The binder, a nanobody, covers a patch of the bacterial protein ADP-ribosylation/crystallin J1 made up of a helix, the loop that follows it and a strand near the C-terminus. All structures and binding effects described here come from computation rather than measurement.

Target sequence: MTAIRPKTTVLYRPIGRKELDLIAESGFLAFPPRLPGQPIFYPVLNESYATQIARDWNTNDAASGFVGFVTRFRVRSAFLARYEVKTVGGSAHQEYWIPAEDLDEFNQNLDGPIEVIAEFLPRGRSA

Starting nanobody: EVQLVESGGGVVQPGGSLRLSCVASRITSDLNTMAWYRQTPGNQRDWLATIVGRSYKSYADSVKGRFTVSRDNAKNTVYLQMNSLRPEDTALYYCRDVRYDYWGQGTLVTVSS

Residues are numbered sequentially along each chain, not by an antibody scheme. At the start, the binder's CDR2 reaches from the target's helix (Arg17 to Ala24) to its strand (Glu115 to Glu119), while CDR1 and CDR3 meet that strand and the loop residue Phe28. Each mutant carries edits to the incumbent, the best nanobody so far, and is compared with it.

## Mutant 1: positions 55, 56 and 99

If Ser55→Thr, Tyr56→Asp and Arg99→Met are introduced, the predicted result is severely impaired binding. No reliable pose emerges, so only the old contacts offer clues. Binder Tyr56 packs against the target's Arg17, Leu20, Asp21 and Phe69 and hydrogen-bonds to Asp21. Aspartate would remove the ring and could repel Asp21. The other edits alter Ser55, which hydrogen-bonds to target Glu119, and remove Arg99's salt bridge to target Glu115.

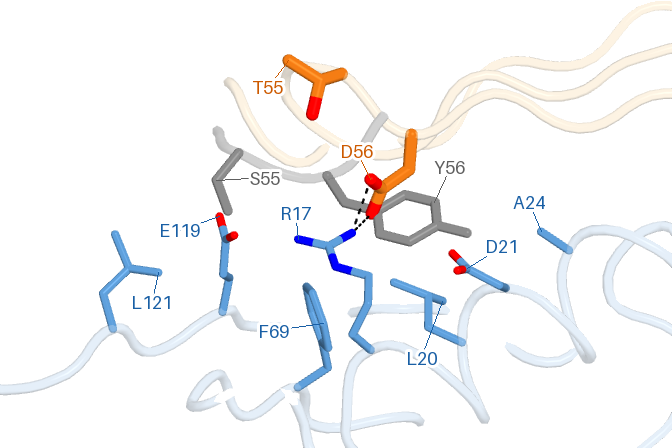
Tyr56→Asp and Ser55→Thr near target Arg17, Asp21 and Glu119, with old side chains gray, new ones orange and target residues blue. The close-ups each come from a single predicted structure, whose polar contacts are dashed; the discussion ignores those that don't recur across predictions.

## Mutant 2: positions 33, 56 and 99

When Thr33→Ser, Tyr56→Gln and Arg99→Lys are modeled, the complex is strongly destabilized and its geometry becomes uncertain. Lysine keeps the charge at binder position 99, but serine has less surface than threonine to offer target Phe28. Glutamine can form hydrogen bonds yet lacks tyrosine's flat face, which may matter against the target's helix.

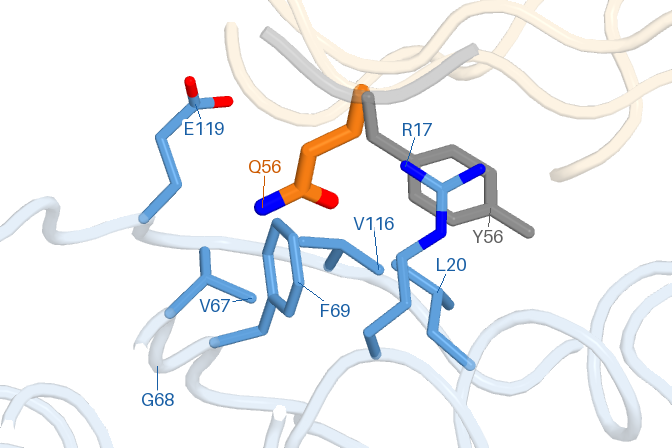
Tyr56→Gln, overlaid on the earlier pose, near target Arg17, Leu20 and Phe69.

## Mutant 3: positions 32 and 57

Predicted binding by the Asn32→Pro, Lys57→Thr mutant trails the incumbent's by a wide margin, with no dependable pose. Asn32 hydrogen-bonds to the backbone of target Val116, and the backbone of Lys57 bonds to target Arg17. Threonine could in principle keep the latter bond, so contacts explain little. Proline may distort CDR1.

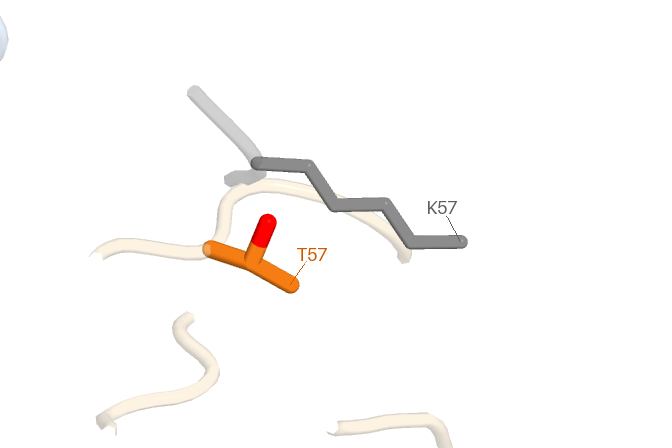
Lys57→Thr, with no target residue close enough to be drawn.

## Mutant 4: positions 33 and 52

For Thr33→Phe with Val52→Phe, the bottom line is much poorer predicted binding. The original side chains are small and rest on the target's Phe28 and Val116, respectively. The mutant has no credible placement, perhaps because two rigid rings overfill the space along this hydrophobic patch.

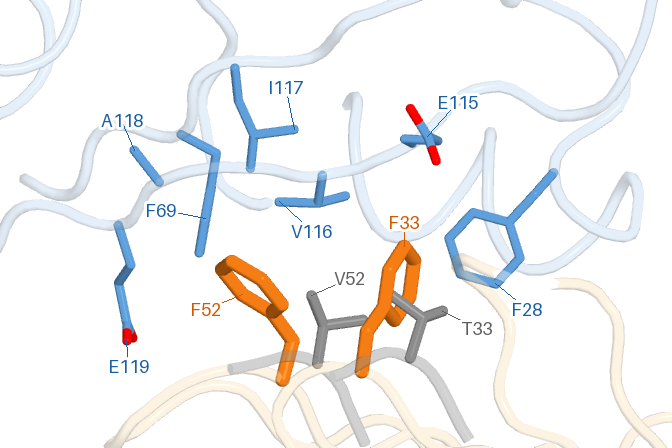
Val52→Phe and Thr33→Phe near target Phe28 and Val116.

## Mutant 5: positions 32 and 52

According to the prediction, the Asn32→Thr, Val52→Leu mutant binds better than the incumbent. Thr32 gives up the hydrogen bond to target Val116 and makes no persistent contact. Leu52 keeps valine's packing on Val116 and also reaches target Phe28. Bridging these two nonpolar residues plausibly supplies the gain, though neither edit is tested alone. Both are carried forward.

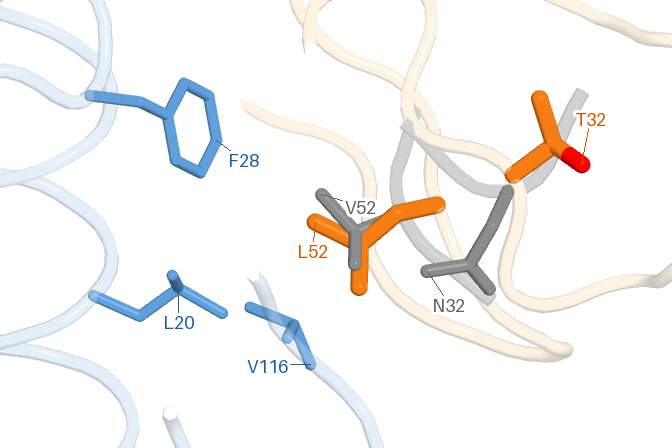
Val52→Leu and Asn32→Thr near target Leu20, Phe28 and Val116.

## Mutant 6: positions 33 and 56

The computed effect of Thr33→Leu and Tyr56→Met on target engagement is a large reduction, leaving the pose unresolved. Methionine is hydrophobic but cannot reproduce the tyrosine hydroxyl's bonding to target Asp21. Leucine's branched end may also fit poorly where threonine meets target Phe28.

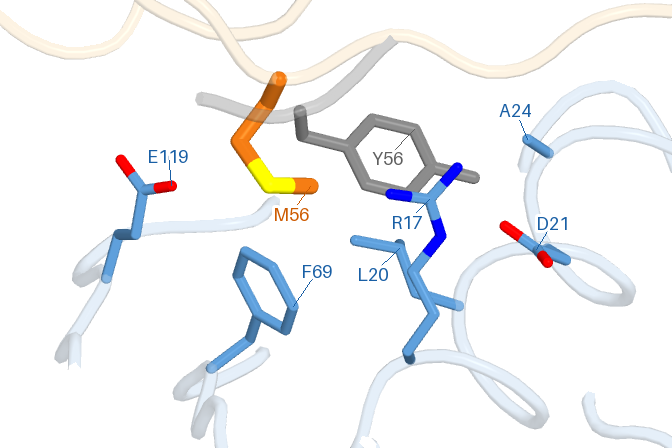
Tyr56→Met, overlaid on the earlier pose, near target Arg17, Leu20 and Asp21.

## Mutant 7: positions 58 and 99

With Ser58→Gln and Arg99→Tyr, the predicted verdict is a severe impairment, and the nanobody finds no settled position. Ser58 only grazes the target's Arg17, Asp21 and Ala24, and a longer side chain may crowd that helix. Tyrosine removes Arg99's like-charge encounter with target Arg72, but also replaces its salt bridge to Glu115 with a bulky ring.

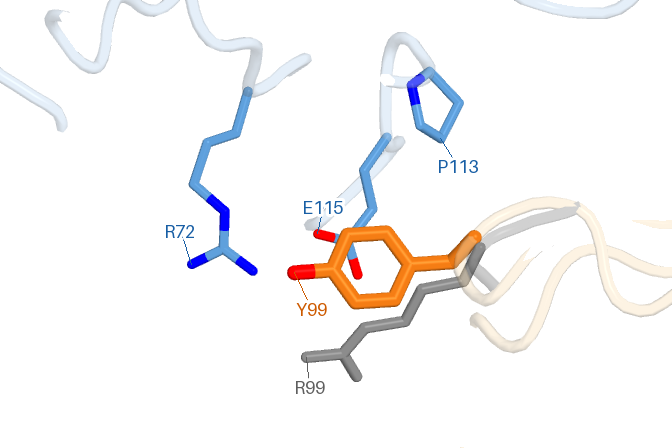
Arg99→Tyr near target Arg72, Pro113 and Glu115.

## Mutant 8: positions 55 and 58

Modeling Ser55→Pro with Ser58→Trp greatly destabilizes the complex, and no trustworthy arrangement is found. Ser55 bonds to target Glu119 through both backbone and side chain, whereas proline has neither an amide hydrogen nor a hydroxyl. Tryptophan may be too large for the space at binder position 58.

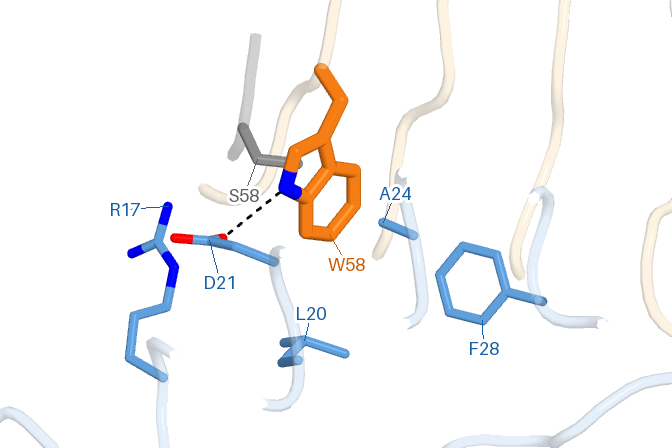
Ser58→Trp near target Asp21, Ala24 and Phe28.

## Mutant 9: positions 33 and 99

Predicted binding by the Thr33→Met, Arg99→Val mutant surpasses that of the incumbent. Where threonine touches only target Phe28, Met33 packs on Phe28, Glu115 and Val116, suggesting that a long, unbranched chain can follow this surface. Val99 still packs on target Glu115, losing the salt bridge but also the nearby like charge of target Arg72. Either edit may contribute, and both are retained.

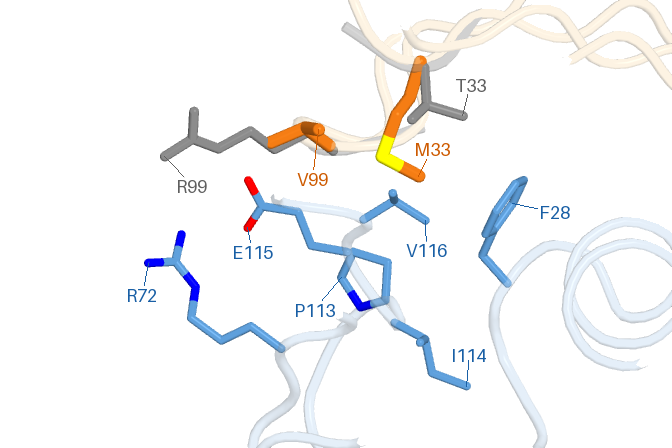
Thr33→Met and Arg99→Val near target Phe28, Arg72, Glu115 and Val116.

## Mutant 10: positions 55, 56 and 57

Ser55→Pro, Tyr56→Asp and Lys57→Glu together come down to far poorer predicted binding, without a well-defined pose. In the incumbent, these binder residues hydrogen-bond to the target's Glu119, Asp21 and Arg17, respectively. The edits remove the serine hydroxyl and tyrosine ring and bring two negative charges toward a surface bearing two acids, which is probably unfavorable.

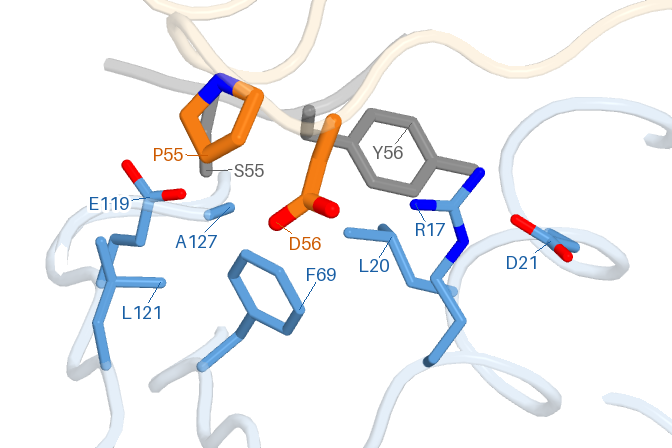
Tyr56→Asp and Ser55→Pro, overlaid on the earlier pose, near target Arg17, Asp21 and Glu119.

## Mutant 11: positions 55 and 56

The Ser55→Asn, Tyr56→Ile mutant is predicted to bind far worse than the incumbent, and its placement is unreliable. Asparagine remains polar but may not match serine's bonding geometry with target Glu119. Isoleucine could pack on target Leu20, yet its side chain offers no hydrogen bond to Asp21.

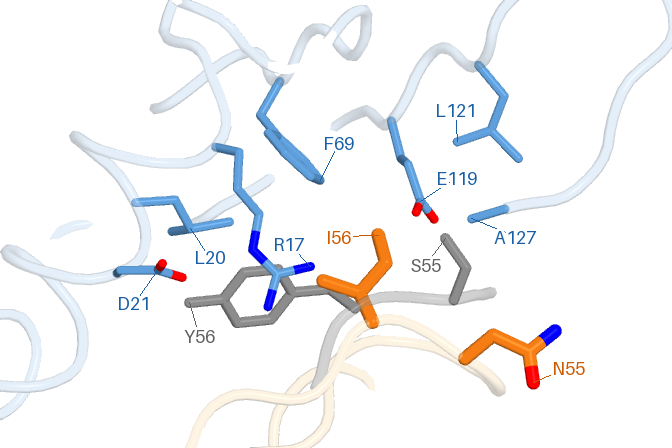
Tyr56→Ile and Ser55→Asn, overlaid on the earlier pose, near target Leu20, Asp21 and Glu119.

## Mutant 12: positions 53, 54 and 58

The computed effect of Gly53→Lys, Arg54→Ser and Ser58→Ala is improved target engagement. Gly53 scarcely reaches target Glu119, whereas Lys53 bonds to it through the backbone, with no salt bridge seen. Ser54 keeps arginine's backbone bond to Glu119 and adds one from its side chain. Ala58 packs on target Phe28 instead of skimming the helix.

The pose also shifts. Binder Trp47, a framework residue, moves from target Ala24 and Glu25 to Gly27 and Phe28, while binder Thr32 gains target Ile117 and binder Leu52 loses target Leu20. The benefit may come from the added bonds, the new seating or both. All three edits join the incumbent.

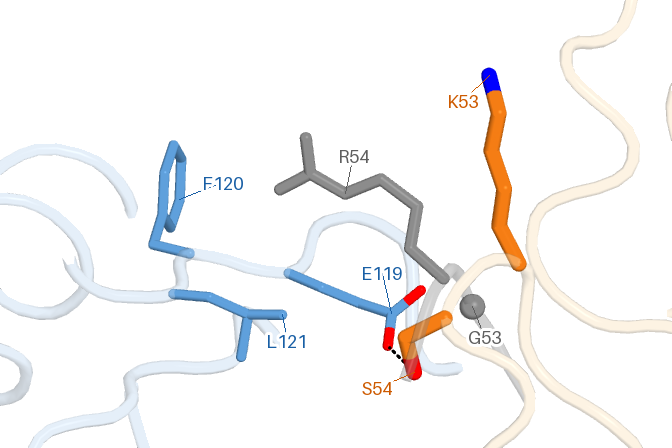
Arg54→Ser and Gly53→Lys near target Glu119, Phe120 and Leu121.

## Mutant 13: positions 32, 50 and 52

If Thr32→Ala, Thr50→Arg and Leu52→Ala are introduced, the expected verdict is greatly impaired binding, with no convincing pose. The alanines trim side chains that pack on the target's strand, Thr32 on Ile117 and Leu52 on Val116 and Glu119. Arginine puts a long, charged group where Thr50 meets target Phe28, a likely mismatch.

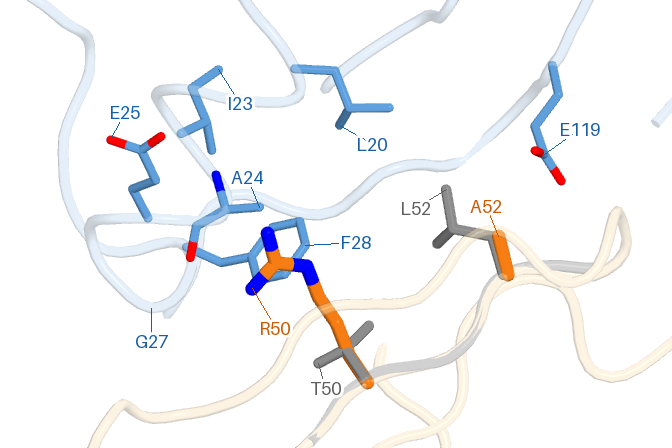
Thr50→Arg and Leu52→Ala, overlaid on the earlier pose, near target Ala24, Phe28 and Glu119.

## Mutant 14: positions 52 and 99

When Leu52→Phe and Val99→Arg are modeled, the complex is markedly destabilized. Phe52 packs on the target's Leu20, Phe28 and Val116 but lacks leucine's contact with Glu119. Arg99 restores the salt bridge to target Glu115, along with the like charge near Arg72, and loses valine's backbone bond to Arg72 and packing on Ile117.

The pose moves, returning binder Trp47 to target Ala24 and Glu25 and separating binder Thr32 from target Ile117. A salt bridge and a larger ring apparently do not compensate for these losses.

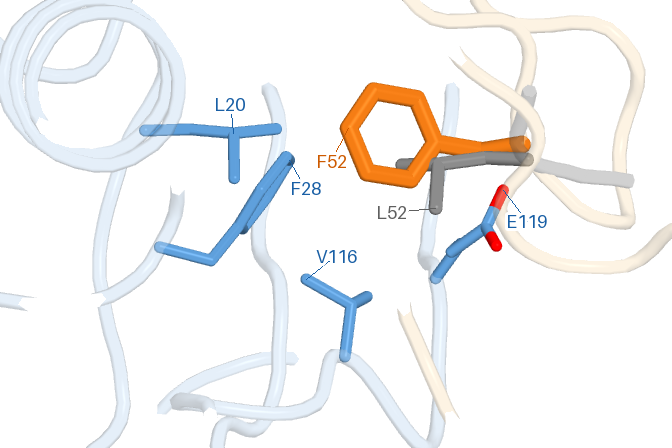
Leu52→Phe near target Leu20, Phe28, Val116 and Glu119.

## Mutant 15: positions 56 and 58

Computed binding by the Tyr56→Trp, Ala58→Asp mutant falls far behind the incumbent's, and the pose is indeterminate. Tyr56 now lies on the target's Arg17, Leu20 and Ala24 and still bonds to Asp21. Tryptophan stays aromatic but is wider and places its donor differently. Aspartate would put a charge where Ala58 meets target Phe28, which could also account for the result.

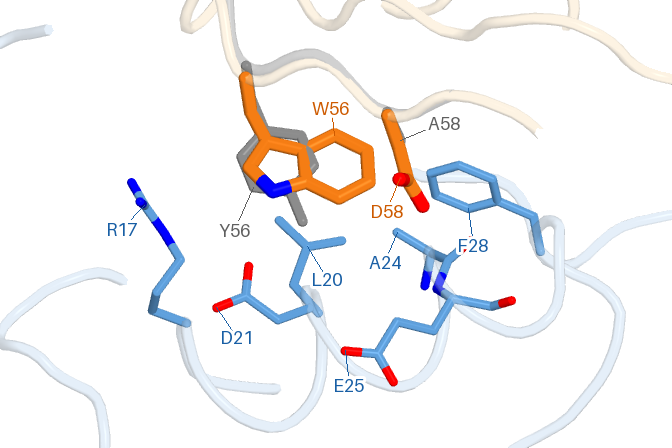
Tyr56→Trp and Ala58→Asp, overlaid on the earlier pose, near target Asp21, Ala24 and Phe28.

## Mutant 16: positions 33 and 96

The bottom line on Met33→Phe with Arg96→Trp is much weaker predicted binding and no secure placement. Met33 fits against the target's Phe28, Glu115 and Val116, and Arg96 packs on target Pro113. Exchanging both flexible chains for rigid rings may prevent that close fit.

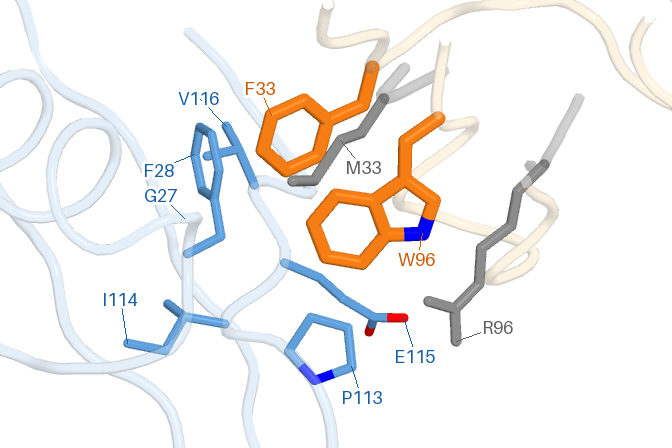
Met33→Phe and Arg96→Trp near target Phe28, Pro113 and Glu115.

## Mutant 17: positions 33 and 53

According to the prediction, the Met33→Leu, Lys53→Arg mutant binds far worse than the incumbent, again without a reliable pose. Arginine should be able to keep Lys53's backbone bond to target Glu119, so that contact does not explain the loss. Leucine may lack methionine's reach across target Phe28, Glu115 and Val116, consistent with its showing in mutant 6.

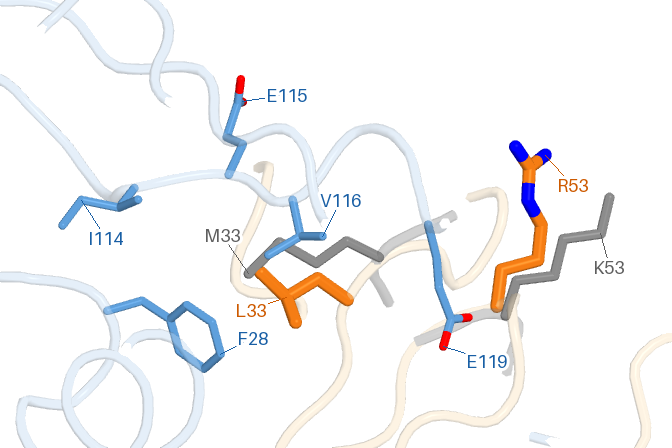
Met33→Leu and Lys53→Arg near target Phe28, Val116 and Glu119.

## The resulting design and its interface

The best design overall is mutant 12, which carries Asn32→Thr, Thr33→Met, Val52→Leu, Gly53→Lys, Arg54→Ser, Ser58→Ala and Arg99→Val. It is predicted to bind far better than the starting nanobody, and its interface is modeled with confidence.

Final nanobody: EVQLVESGGGVVQPGGSLRLSCVASRITSDLTMMAWYRQTPGNQRDWLATILKSSYKAYADSVKGRFTVSRDNAKNTVYLQMNSLRPEDTALYYCRDVVYDYWGQGTLVTVSS

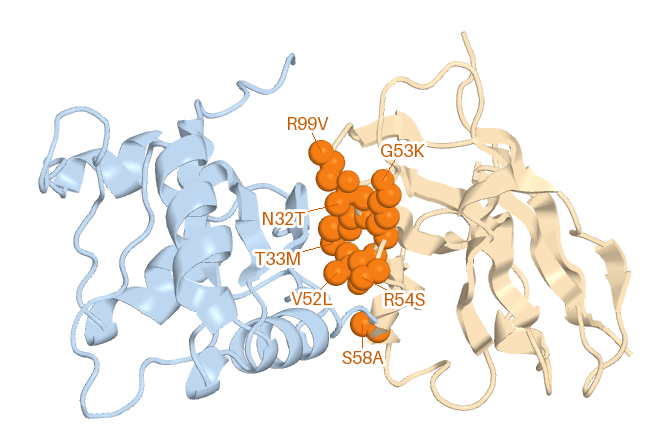
The whole final complex, with the target pale blue, the binder pale orange and side chains that differ from the start as orange spheres.

Because edits always come in groups, the preferences at single positions are inferences. The predictions favor nonpolar cover for target Phe28 and Val116, supplied by flexible Met33, medium-sized Leu52, compact Thr50 and Ala58, and framework Trp47. On the target's helix they favor Tyr56, which combines ring packing with a hydrogen bond to Asp21. Every mutant that replaces it fares far worse.

Along the target's strand, the favored partners for Glu119 are the backbone of binder residues 53 and 54 and the small hydroxyl side chain of Ser54. Binder Thr32 and Val99 cover target Ile117, while Arg96 and Val98 rest on target Pro113. Near target Arg72, a small neutral residue at position 99 appears preferable to a salt bridge with Glu115.

The predictions weigh against rings at binder positions 33, 52, 96 and 99, leucine at 33, bulk or charge at 50 and 58, proline at 32 or 55, and acids at 56 or 57. They favor side chains sized to the hydrophobic patch, flanked by hydrogen bonds to target Asp21 and Glu119.